# Substitutions in a nanobody against arsenate reductase

The target, arsenate reductase from a Rhodospirillaceae bacterium: MIYMYGLKNCDSCRKAIKWLSTESIPLMFHDFSTQGLDPKKLDGWLIKTDWNVLLNRRSMTWRKIQDLKKQDLNKARARDLMLAHFNLIKRPVFEIQKKVLIGATLDIFNMIEKLNRR

The starting binder, a nanobody: QVQLVESGGGLVQAGDSLRLSCAASGRTSSINDMAWFRQAPGKEREFVAAIIEQLGVDYYADSVRGRFTISKDNAKNTVNLRMNSLKSEDTAIYYCAASTSKEIRITRSESYFDYWGQGTQVTVSS

Structure prediction before any mutation:
């Protein structure tokens, strides 16, 4: 089973959903805005990937955060920001066969297809 | 409770088109996803097509992709299956299915769908 986390109205998430549906790949989708974010889930992602990779610095949410809160970021501080503001998490996040993949790029789709066949 | 009633089945020639309809009644506001399945004689019931309202997508079994189109008429609480370029292999009983699950899924699994119609026969002669 492939799990996908994000926002159903986000362009990257819609691109991935369309690709998965066209390929008839089974998917469980979790929408942060309607279903929330489990801290244990985020902690699991932070074990398997770099917090710098997961943090979305291009969102309007990021621009609205006070500069003092963004100084000297580390894993713990980035975690607290992402729990408070799920728009700060890059989307989509895929969980497949204990791996965490981030984004809706061709490379990510190729990895998903490869893993789904095993 | 949700009740589903299929219609539009019949006997057609290979290459023909046919349109199936599934009317939903009862507590239809709780329906999140609808699908068509089919069962040919001596075979297990298999997935045909689904429409997932929560994701705004529709998807198809490989054997029908490009020939069949699922659509929903929200005003009538009906889901339709337009079947083009029919083949003898499409001969089956077609079942409408619905899910009231709040889970958001792309799946072909029968167990995801809680409500089922009684089916409508489609026979494609060569």
């Amino acid at each position: 089973m492939i799990y996908m986390y994000g926002l159903k109205n986000c362009d990257s998430c819609r691109k991935a959903i369309k690709w998965l549906s066209t390929e008839s790949i089974p998917l469980m989708f979790h929408d942060f805005s309607t279903q929330g974010l489990d801290p244990k889930k985020l902690d699991g992602w932070l074990i398997k990937t770099d917090w710098n990779v997961l943090l979305n610095r291009r969102s309007m949410t990021w621009r609205k955060i006070q500069d003092l809160k963004k100084q000297d970021l580390n894993k713990a501080r980035a975690r607290d920001l992402m729990l408070a503001h799920f728009n700060l998490i890059k989307r989509p996040v895929f969980e497949i066969q204990k791996k965490v993949l981030i984004g809706a790029t061709l490379d990510i789709f190729n990895m998903i297809e490869k893993l789904n066949r095993r | 409770q949700v009740q589903l009633v299929e219609s539009g089945g019949g006997l057609v020639q290979a290459g023909d088109s046919l349109r199936l309809s599934c009317a939903a009644s009862g507590r239809t506001s709780s329906i999140n996803d609808m699908a068509w399945f089919r069962q040919a004689p001596g075979k297990e019931r298999e997935f045909v097509a689904a429409i997932i309202e929560q994701l705004g997508v529709d998807y198809y079994a490989d054997s029908v992709r490009g020939r069949f189109t699922i659509s929903k008429d929200n005003a009538k609480n009906t889901v339709n299956l337009r079947m083009n370029s029919l083949k003898s292999e499409d001969t089956a009983i077609y079942y409408c299915a619905a899910s009231t699950s709040k889970e958001i899924r792309i799946t072909r699994s029968e167990s995801y769908f809680d409500y089922w119609g009684q089916g409508t026969q489609v026979t494609v002669s060569s």

The site runs from a target helix (Ile17, Leu20, Ser21, Thr22) through a loop (Ser24 to Pro26) into a strand (Leu27 to Phe29), with Lys8 on another loop. The binder meets it with CDR2, CDR3 and nearby framework. Numbering is sequential along each chain and follows no antibody scheme.

Every structure and effect reported here comes from computer prediction of the interface, not from measurement. Each mutant is made from, and compared with, the incumbent: the best design so far.

## Mutant 1: D58Y and R105F

In the binder, Asp58 (CDR2) grazes target Ser21, and Arg105 (CDR3) rests on target Met28. Is this pair expected to increase affinity?

Prediction: No; a large decrease is expected.

The mutant has no reliable modelled pose, so neither substitution can be singled out. The starting design remains the incumbent.

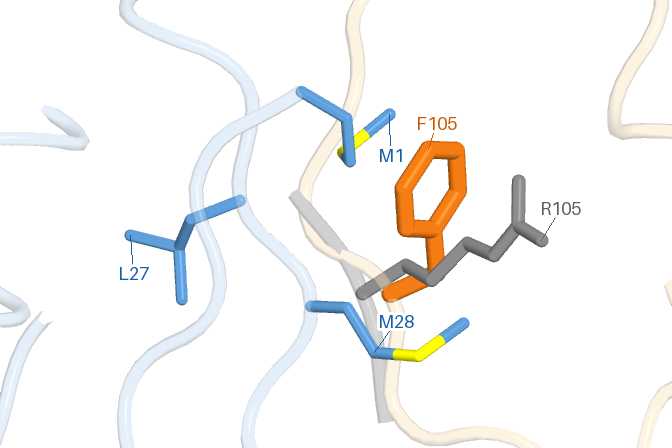
R105F near target Met1, Leu27 and Met28, with the old side chain gray, the new one orange and target residues blue. Here and below, any dashes link polar atoms that lie close in one sampled model; the discussion ignores those that don't recur across predictions.

## Mutant 2: R108H

Binder Arg108, in CDR3, only brushes target Ser24. What would you expect R108H to do to binding strength, if anything?

Prediction: Probably nothing.

Histidine makes the same marginal contact, suggesting that little depends on this side chain here. The incumbent stays.

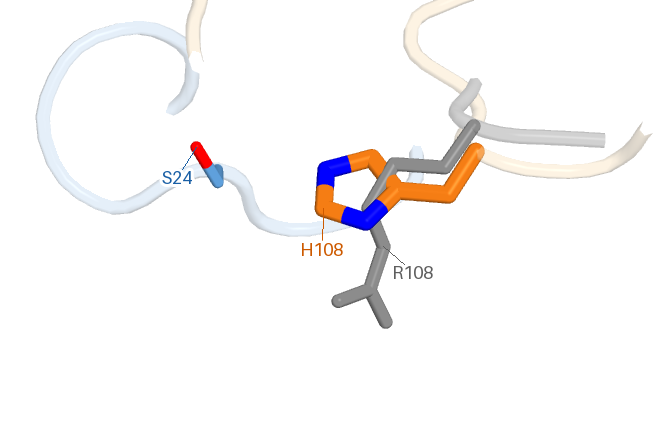
R108H beside target Ser24.

## Mutant 3: I106L

Binder Ile106, in CDR3, sits against target Leu20, Ser21 and Leu27, and forms a backbone hydrogen bond with Leu27. What is the effect of I106L on binding?

Prediction: Positive.

Leucine keeps these contacts. Binder Tyr59 gains packing and a hydrogen bond at target Ser24, while binder Arg65 loses its bond to target Thr22. Branching farther from the backbone may let leucine settle better between helix and strand. I106L is carried forward.

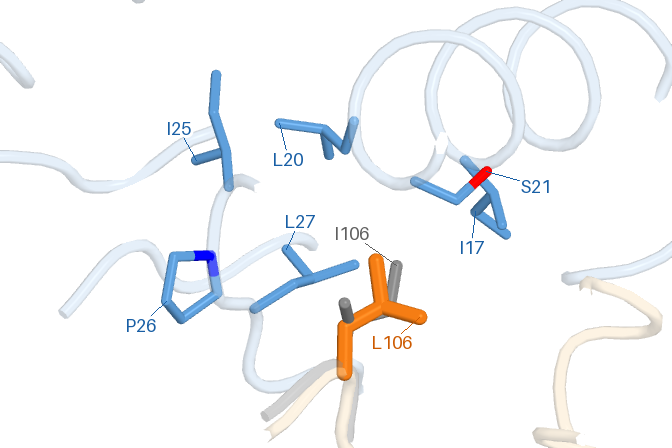
I106L among target Leu20, Ser21, Leu27 and their neighbors.

## Mutant 4: Q54I and Y59F

In the binder's CDR2, Gln54 grazes target Lys8, while Tyr59 lies on target Ser21 and Ser24 and hydrogen-bonds to the Ser24 backbone. Is this pair likely to hurt the interaction?

Prediction: Yes, it likely does.

Ile54 packs against Lys8. Phe59, lacking the hydroxyl, loses the hydrogen bond and trades Ser21 for target Ile25. Either substitution could be responsible, and neither is kept.

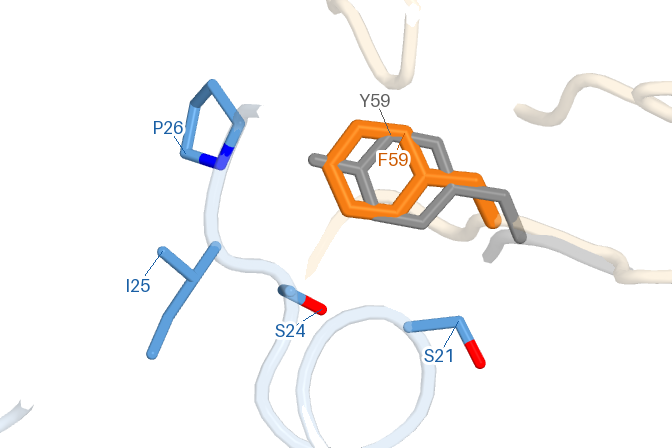
Y59F with target Ser21, Ser24, Ile25 and Pro26.

## Mutant 5: R105Y

Binder Arg105 lies against Met28 on the target strand. What outcome for binding would you anticipate from R105Y?

Prediction: A steep decline.

Tyrosine still touches Met28, but binder Tyr59 loses its hold on target Ser24. A rigid ring may fit less well than arginine's flexible, charged chain, which would also agree with mutant 1. Arg105 stays.

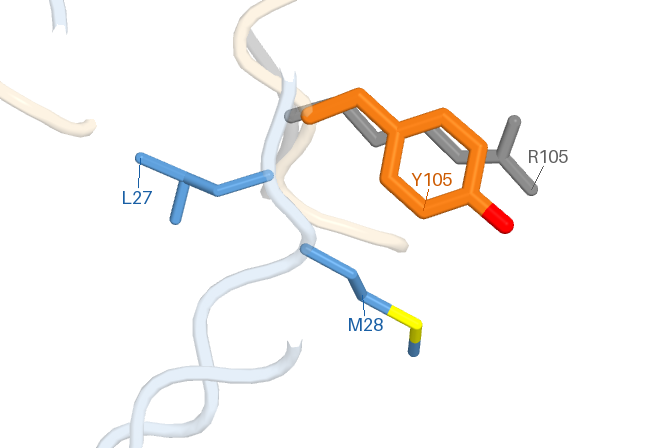
R105Y beside target Leu27 and Met28.

## Mutant 6: Y59H and L106V

Binder Tyr59 contacts target Ser21 and Ser24; binder Leu106 contacts target Leu20, Ser21 and Leu27. What is the expected effect of these substitutions?

Prediction: They should greatly diminish binding.

His59 merely brushes Ser21, and Val106 retains only its packing and backbone bond with Leu27. Binder Val57 also leaves Ser21, although binder Leu55 gains a backbone bond to target Arg14. The two smaller side chains probably leave the helix poorly covered. Both are dropped.

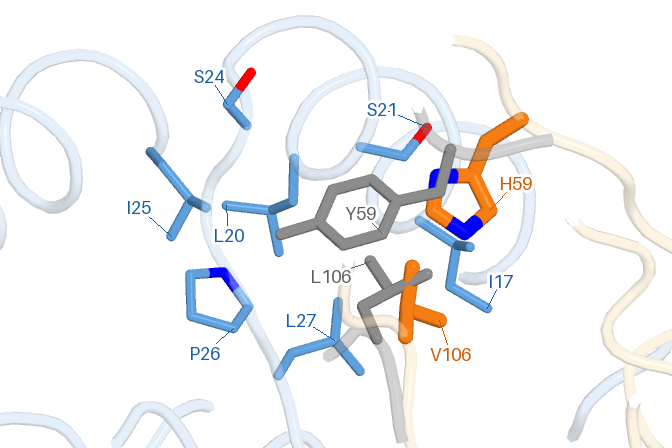
L106V and Y59H with target residues including Leu20, Ser21, Ser24 and Leu27.

## Mutant 7: Y59F and I104L

Binder Tyr59 packs on target Ser21 and Ser24, hydrogen-bonding to the latter. Binder Ile104, in CDR3, lies against target Phe29 and pairs with its backbone. Is this combination expected to increase affinity?

Prediction: Yes, a large increase is expected.

Leu104 preserves both Phe29 contacts. Phe59 gives up the hydrogen bond but covers target Ser21, Ser24, Ile25 and Pro26. Binder Val57 reaches target Lys18, binder Leu106 reaches Pro26, and binder Arg65 regains target Thr22.

Broader nonpolar packing may explain the gain, but Y59F also appears in the weaker mutant 4, so the credit belongs to the pair. Both are carried forward.

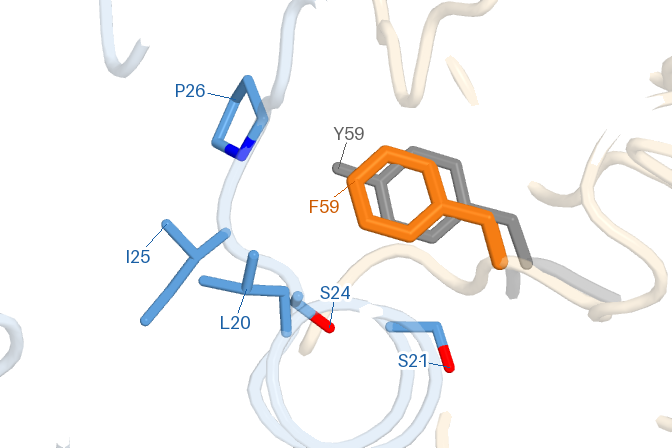
Y59F with target Leu20, Ser21, Ser24, Ile25 and Pro26.

## Mutant 8: L55F

Binder Leu55, in CDR2, nestles against target Ile17 and Phe29. What would you expect L55F to do to binding strength?

Prediction: Probably weaken it greatly.

No dependable pose emerges. With its present neighbors, position 55 may have too little room for a ring. The incumbent stands.

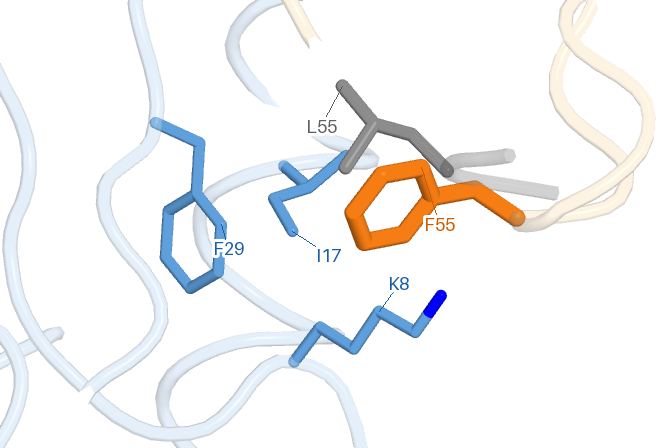
L55F laid onto the earlier design's pose, near target Lys8, Ile17 and Phe29.

## Mutant 9: D58N and F59W

Binder Asp58 grazes target Ser21, and binder Phe59 spans target Ser21 and Ser24 to Pro26. What is this pair's effect on binding?

Prediction: Negative.

Asn58 stays marginal, while Trp59 misses target Ile25. Binder Arg65 loses its bond to target Thr22, and binder Arg108 leaves Pro26. The bulkier ring may fit the loop less well, though it is not tested alone. Neither substitution is kept.

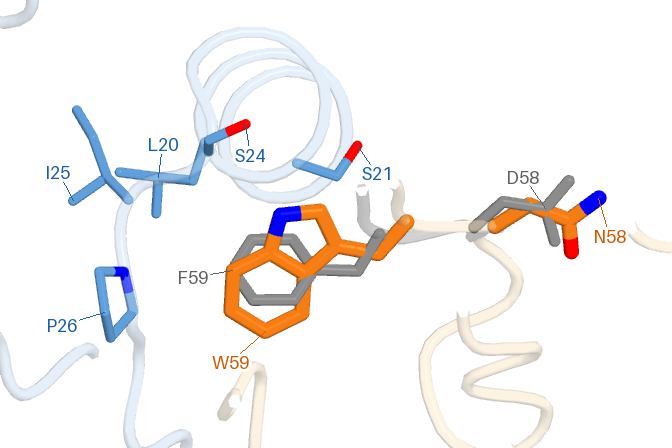
F59W and D58N near target Ser21, Ser24, Ile25 and Pro26.

## Mutant 10: F59Y and R105P

Binder Phe59 covers target Ser21 and the adjoining loop; binder Arg105 rests on target Met28. Are these substitutions likely to hurt the interaction?

Prediction: Yes, probably severely.

The complex cannot be modelled with confidence. Tyrosine at 59 is tolerated in earlier designs, so proline is the likelier cause: it could distort the backbone between binder residues 104 and 106, both bonded to the target strand. The incumbent remains.

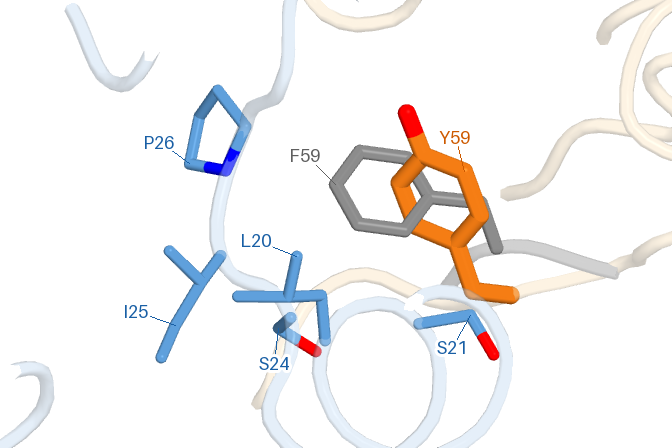
F59Y laid onto the earlier design's pose, near target Ser21 and Ser24 to Pro26.

## Mutant 11: Q54R and R108K

In the incumbent, Gln54 hydrogen-bonds through its backbone to target Lys8. Binder Arg108 bonds to the backbone of target Ser24 and touches target Pro26. What outcome would you anticipate for binding?

Prediction: An improvement.

Arg54 keeps the Lys8 bond. Lys108 leaves Pro26 and concentrates on Ser24, keeping the backbone bond while adding packing and a second hydrogen bond. Binder Asp62 loses its bond to Ser24, and binder Glu103 gains contact with target Met28. Lysine's compact amino group may suit the serine, but its contribution is not isolated. Both substitutions are carried forward.

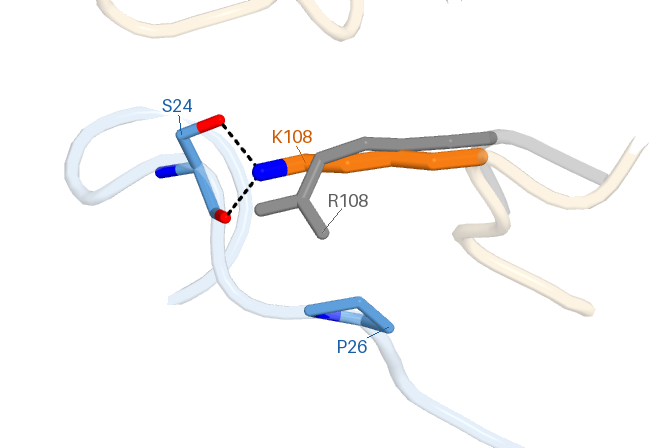
R108K beside target Ser24 and Pro26.

## Mutant 12: L55F and K108H

Binder Leu55 contacts target Ile17 and Phe29, and binder Lys108 makes two hydrogen bonds to target Ser24. What is the expected effect of this pair?

Prediction: It should sharply diminish binding.

Phe55 keeps both partners and adds target Lys8. His108 abandons Ser24 for target Pro26, while binder Asp62 regains its Ser24 bond. Crowding at 55 and the lost lysine bonds could both contribute. The incumbent holds.

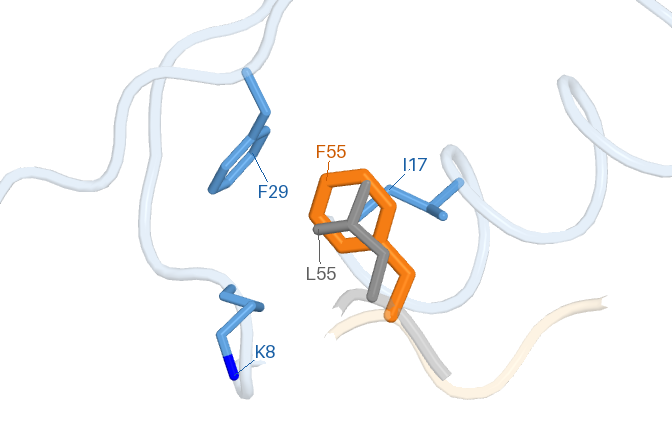
L55F with target Lys8, Ile17 and Phe29.

## Mutant 13: L55W

Binder Leu55 sits on the hydrophobic patch formed by target Ile17 and Phe29. Is L55W expected to increase affinity?

Prediction: No; a large decrease is expected.

No credible pose is found. As in mutant 8, a ring introduced by itself seems too bulky here. Leu55 stays.

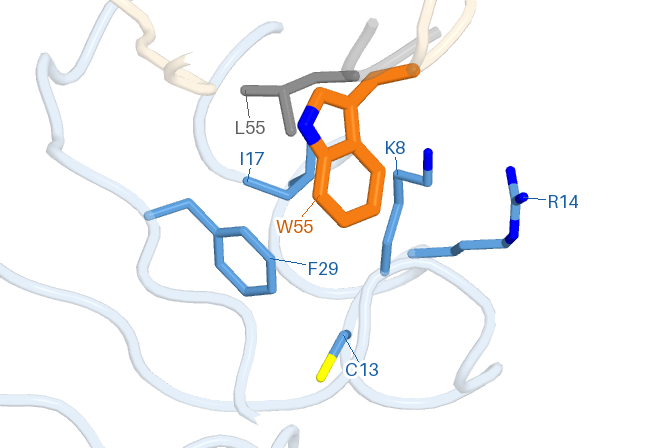
L55W near target Lys8, Cys13, Arg14, Ile17 and Phe29.

## Mutant 14: I52F and L55F

In the binder's CDR2, Ile52 has no consistent target contact, while Leu55 touches target Ile17 and Phe29. What would you expect this pair to do to binding strength?

Prediction: Probably nothing.

Phe52 stays off the target, and Phe55 adds target Lys8. Binder Arg65 gains a bond to target Ser24, but binder Leu106 loses target Leu20, Ser21 and Pro26. Phe52 may reshape CDR2 to accommodate Phe55, though the contacts do not explain the tolerance. The incumbent is retained.

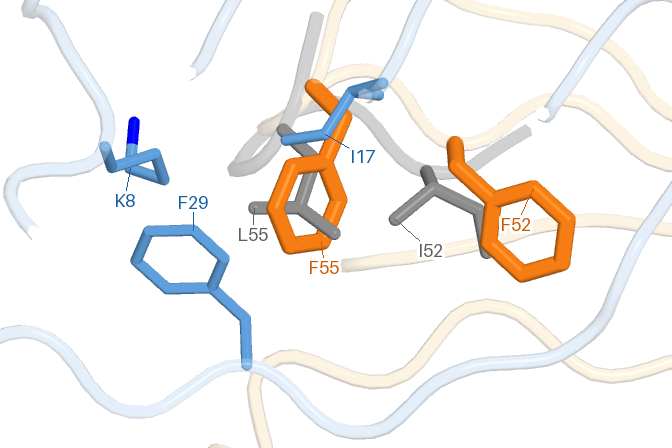
L55F and I52F near target Lys8, Ile17 and Phe29.

## Mutant 15: R54Y and L104M

Binder Arg54 bonds through its backbone to target Lys8; binder Leu104 packs against target Phe29 and pairs with its backbone. In a word or two, what is the effect on binding?

Prediction: Strongly negative.

Tyr54 exchanges the hydrogen bond for packing on Lys8. Met104 keeps Phe29 and extends to target Asp31 and Gln35. The lost bond, or a nonpolar chain among polar residues, may outweigh the extra contact. Both substitutions are dropped.

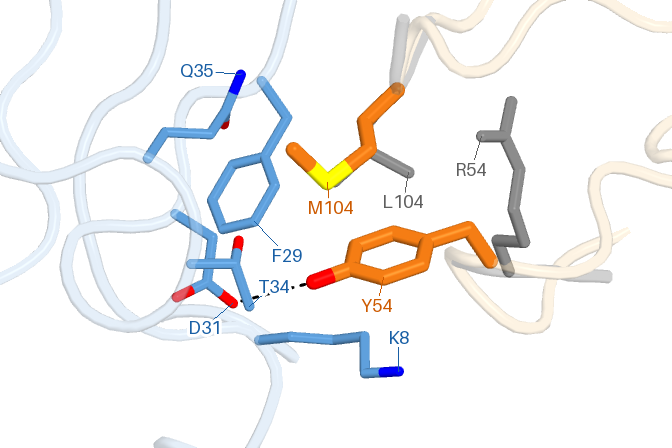
L104M and R54Y with target Lys8, Phe29, Asp31, Thr34 and Gln35.

## Mutant 16: D58Q

Binder Asp58 makes only glancing contact with target Ser21. Is D58Q likely to hurt the interaction?

Prediction: No, it probably stays the same.

Glutamine is equally peripheral, suggesting that the negative charge matters little. The incumbent is unchanged.

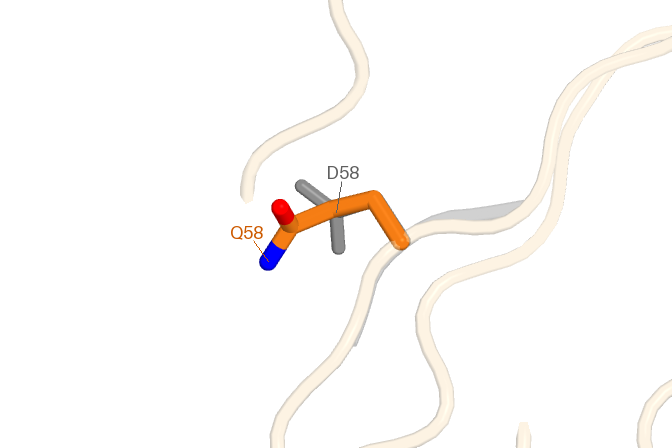
D58Q, with no target residue close enough to be drawn.

## The final design

The best design is mutant 11, carrying Q54R, Y59F, I104L, I106L and R108K. Its interface is confidently modelled, and it is predicted to bind far better than the starting nanobody.

Final sequence: QVQLVESGGGLVQAGDSLRLSCAASGRTSSINDMAWFRQAPGKEREFVAAIIERLGVDFYADSVRGRFTISKDNAKNTVNLRMNSLKSEDTAIYYCAASTSKELRLTKSESYFDYWGQGTQVTVSS

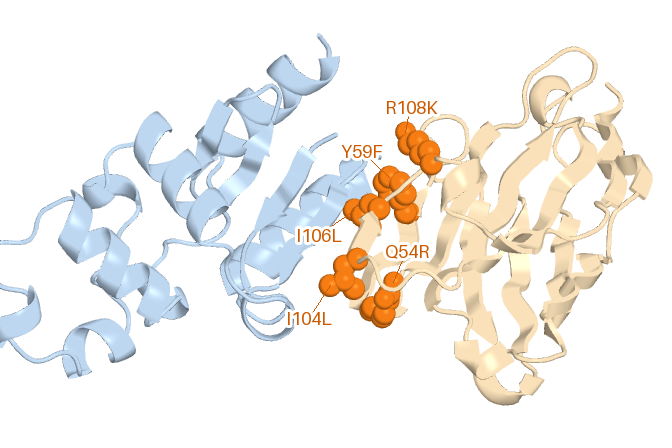
The final complex, with the target pale blue, the binder pale orange and side chains that differ from the start as orange spheres.

## What this target wants

The predictions favor a CDR3 whose backbone pairs with target Phe29 and Leu27, with leucines at binder positions 104 and 106 supplying hydrophobic packing. Between them, they favor flexible Arg105 over target Met28.

In CDR2, they favor aliphatic Leu55 and Val57 against target Ile17, and Phe59, in company with Leu104, across the target's helix end and loop. Polar contacts complete the interface: binder Tyr60 and Lys108 with target Ser24, binder Arg65 with target Thr22, and the backbone of binder Arg54 with target Lys8. Arg54 and Lys108 are supported only as a pair.

The predictions disfavor rings or proline at binder position 105, an aromatic at 55 without a compensating change, and shrinking 59 and 106 together. Mutants with isoleucine or tyrosine at 54, tryptophan at 59 or methionine at 104 also fare worse, though each carries a second substitution.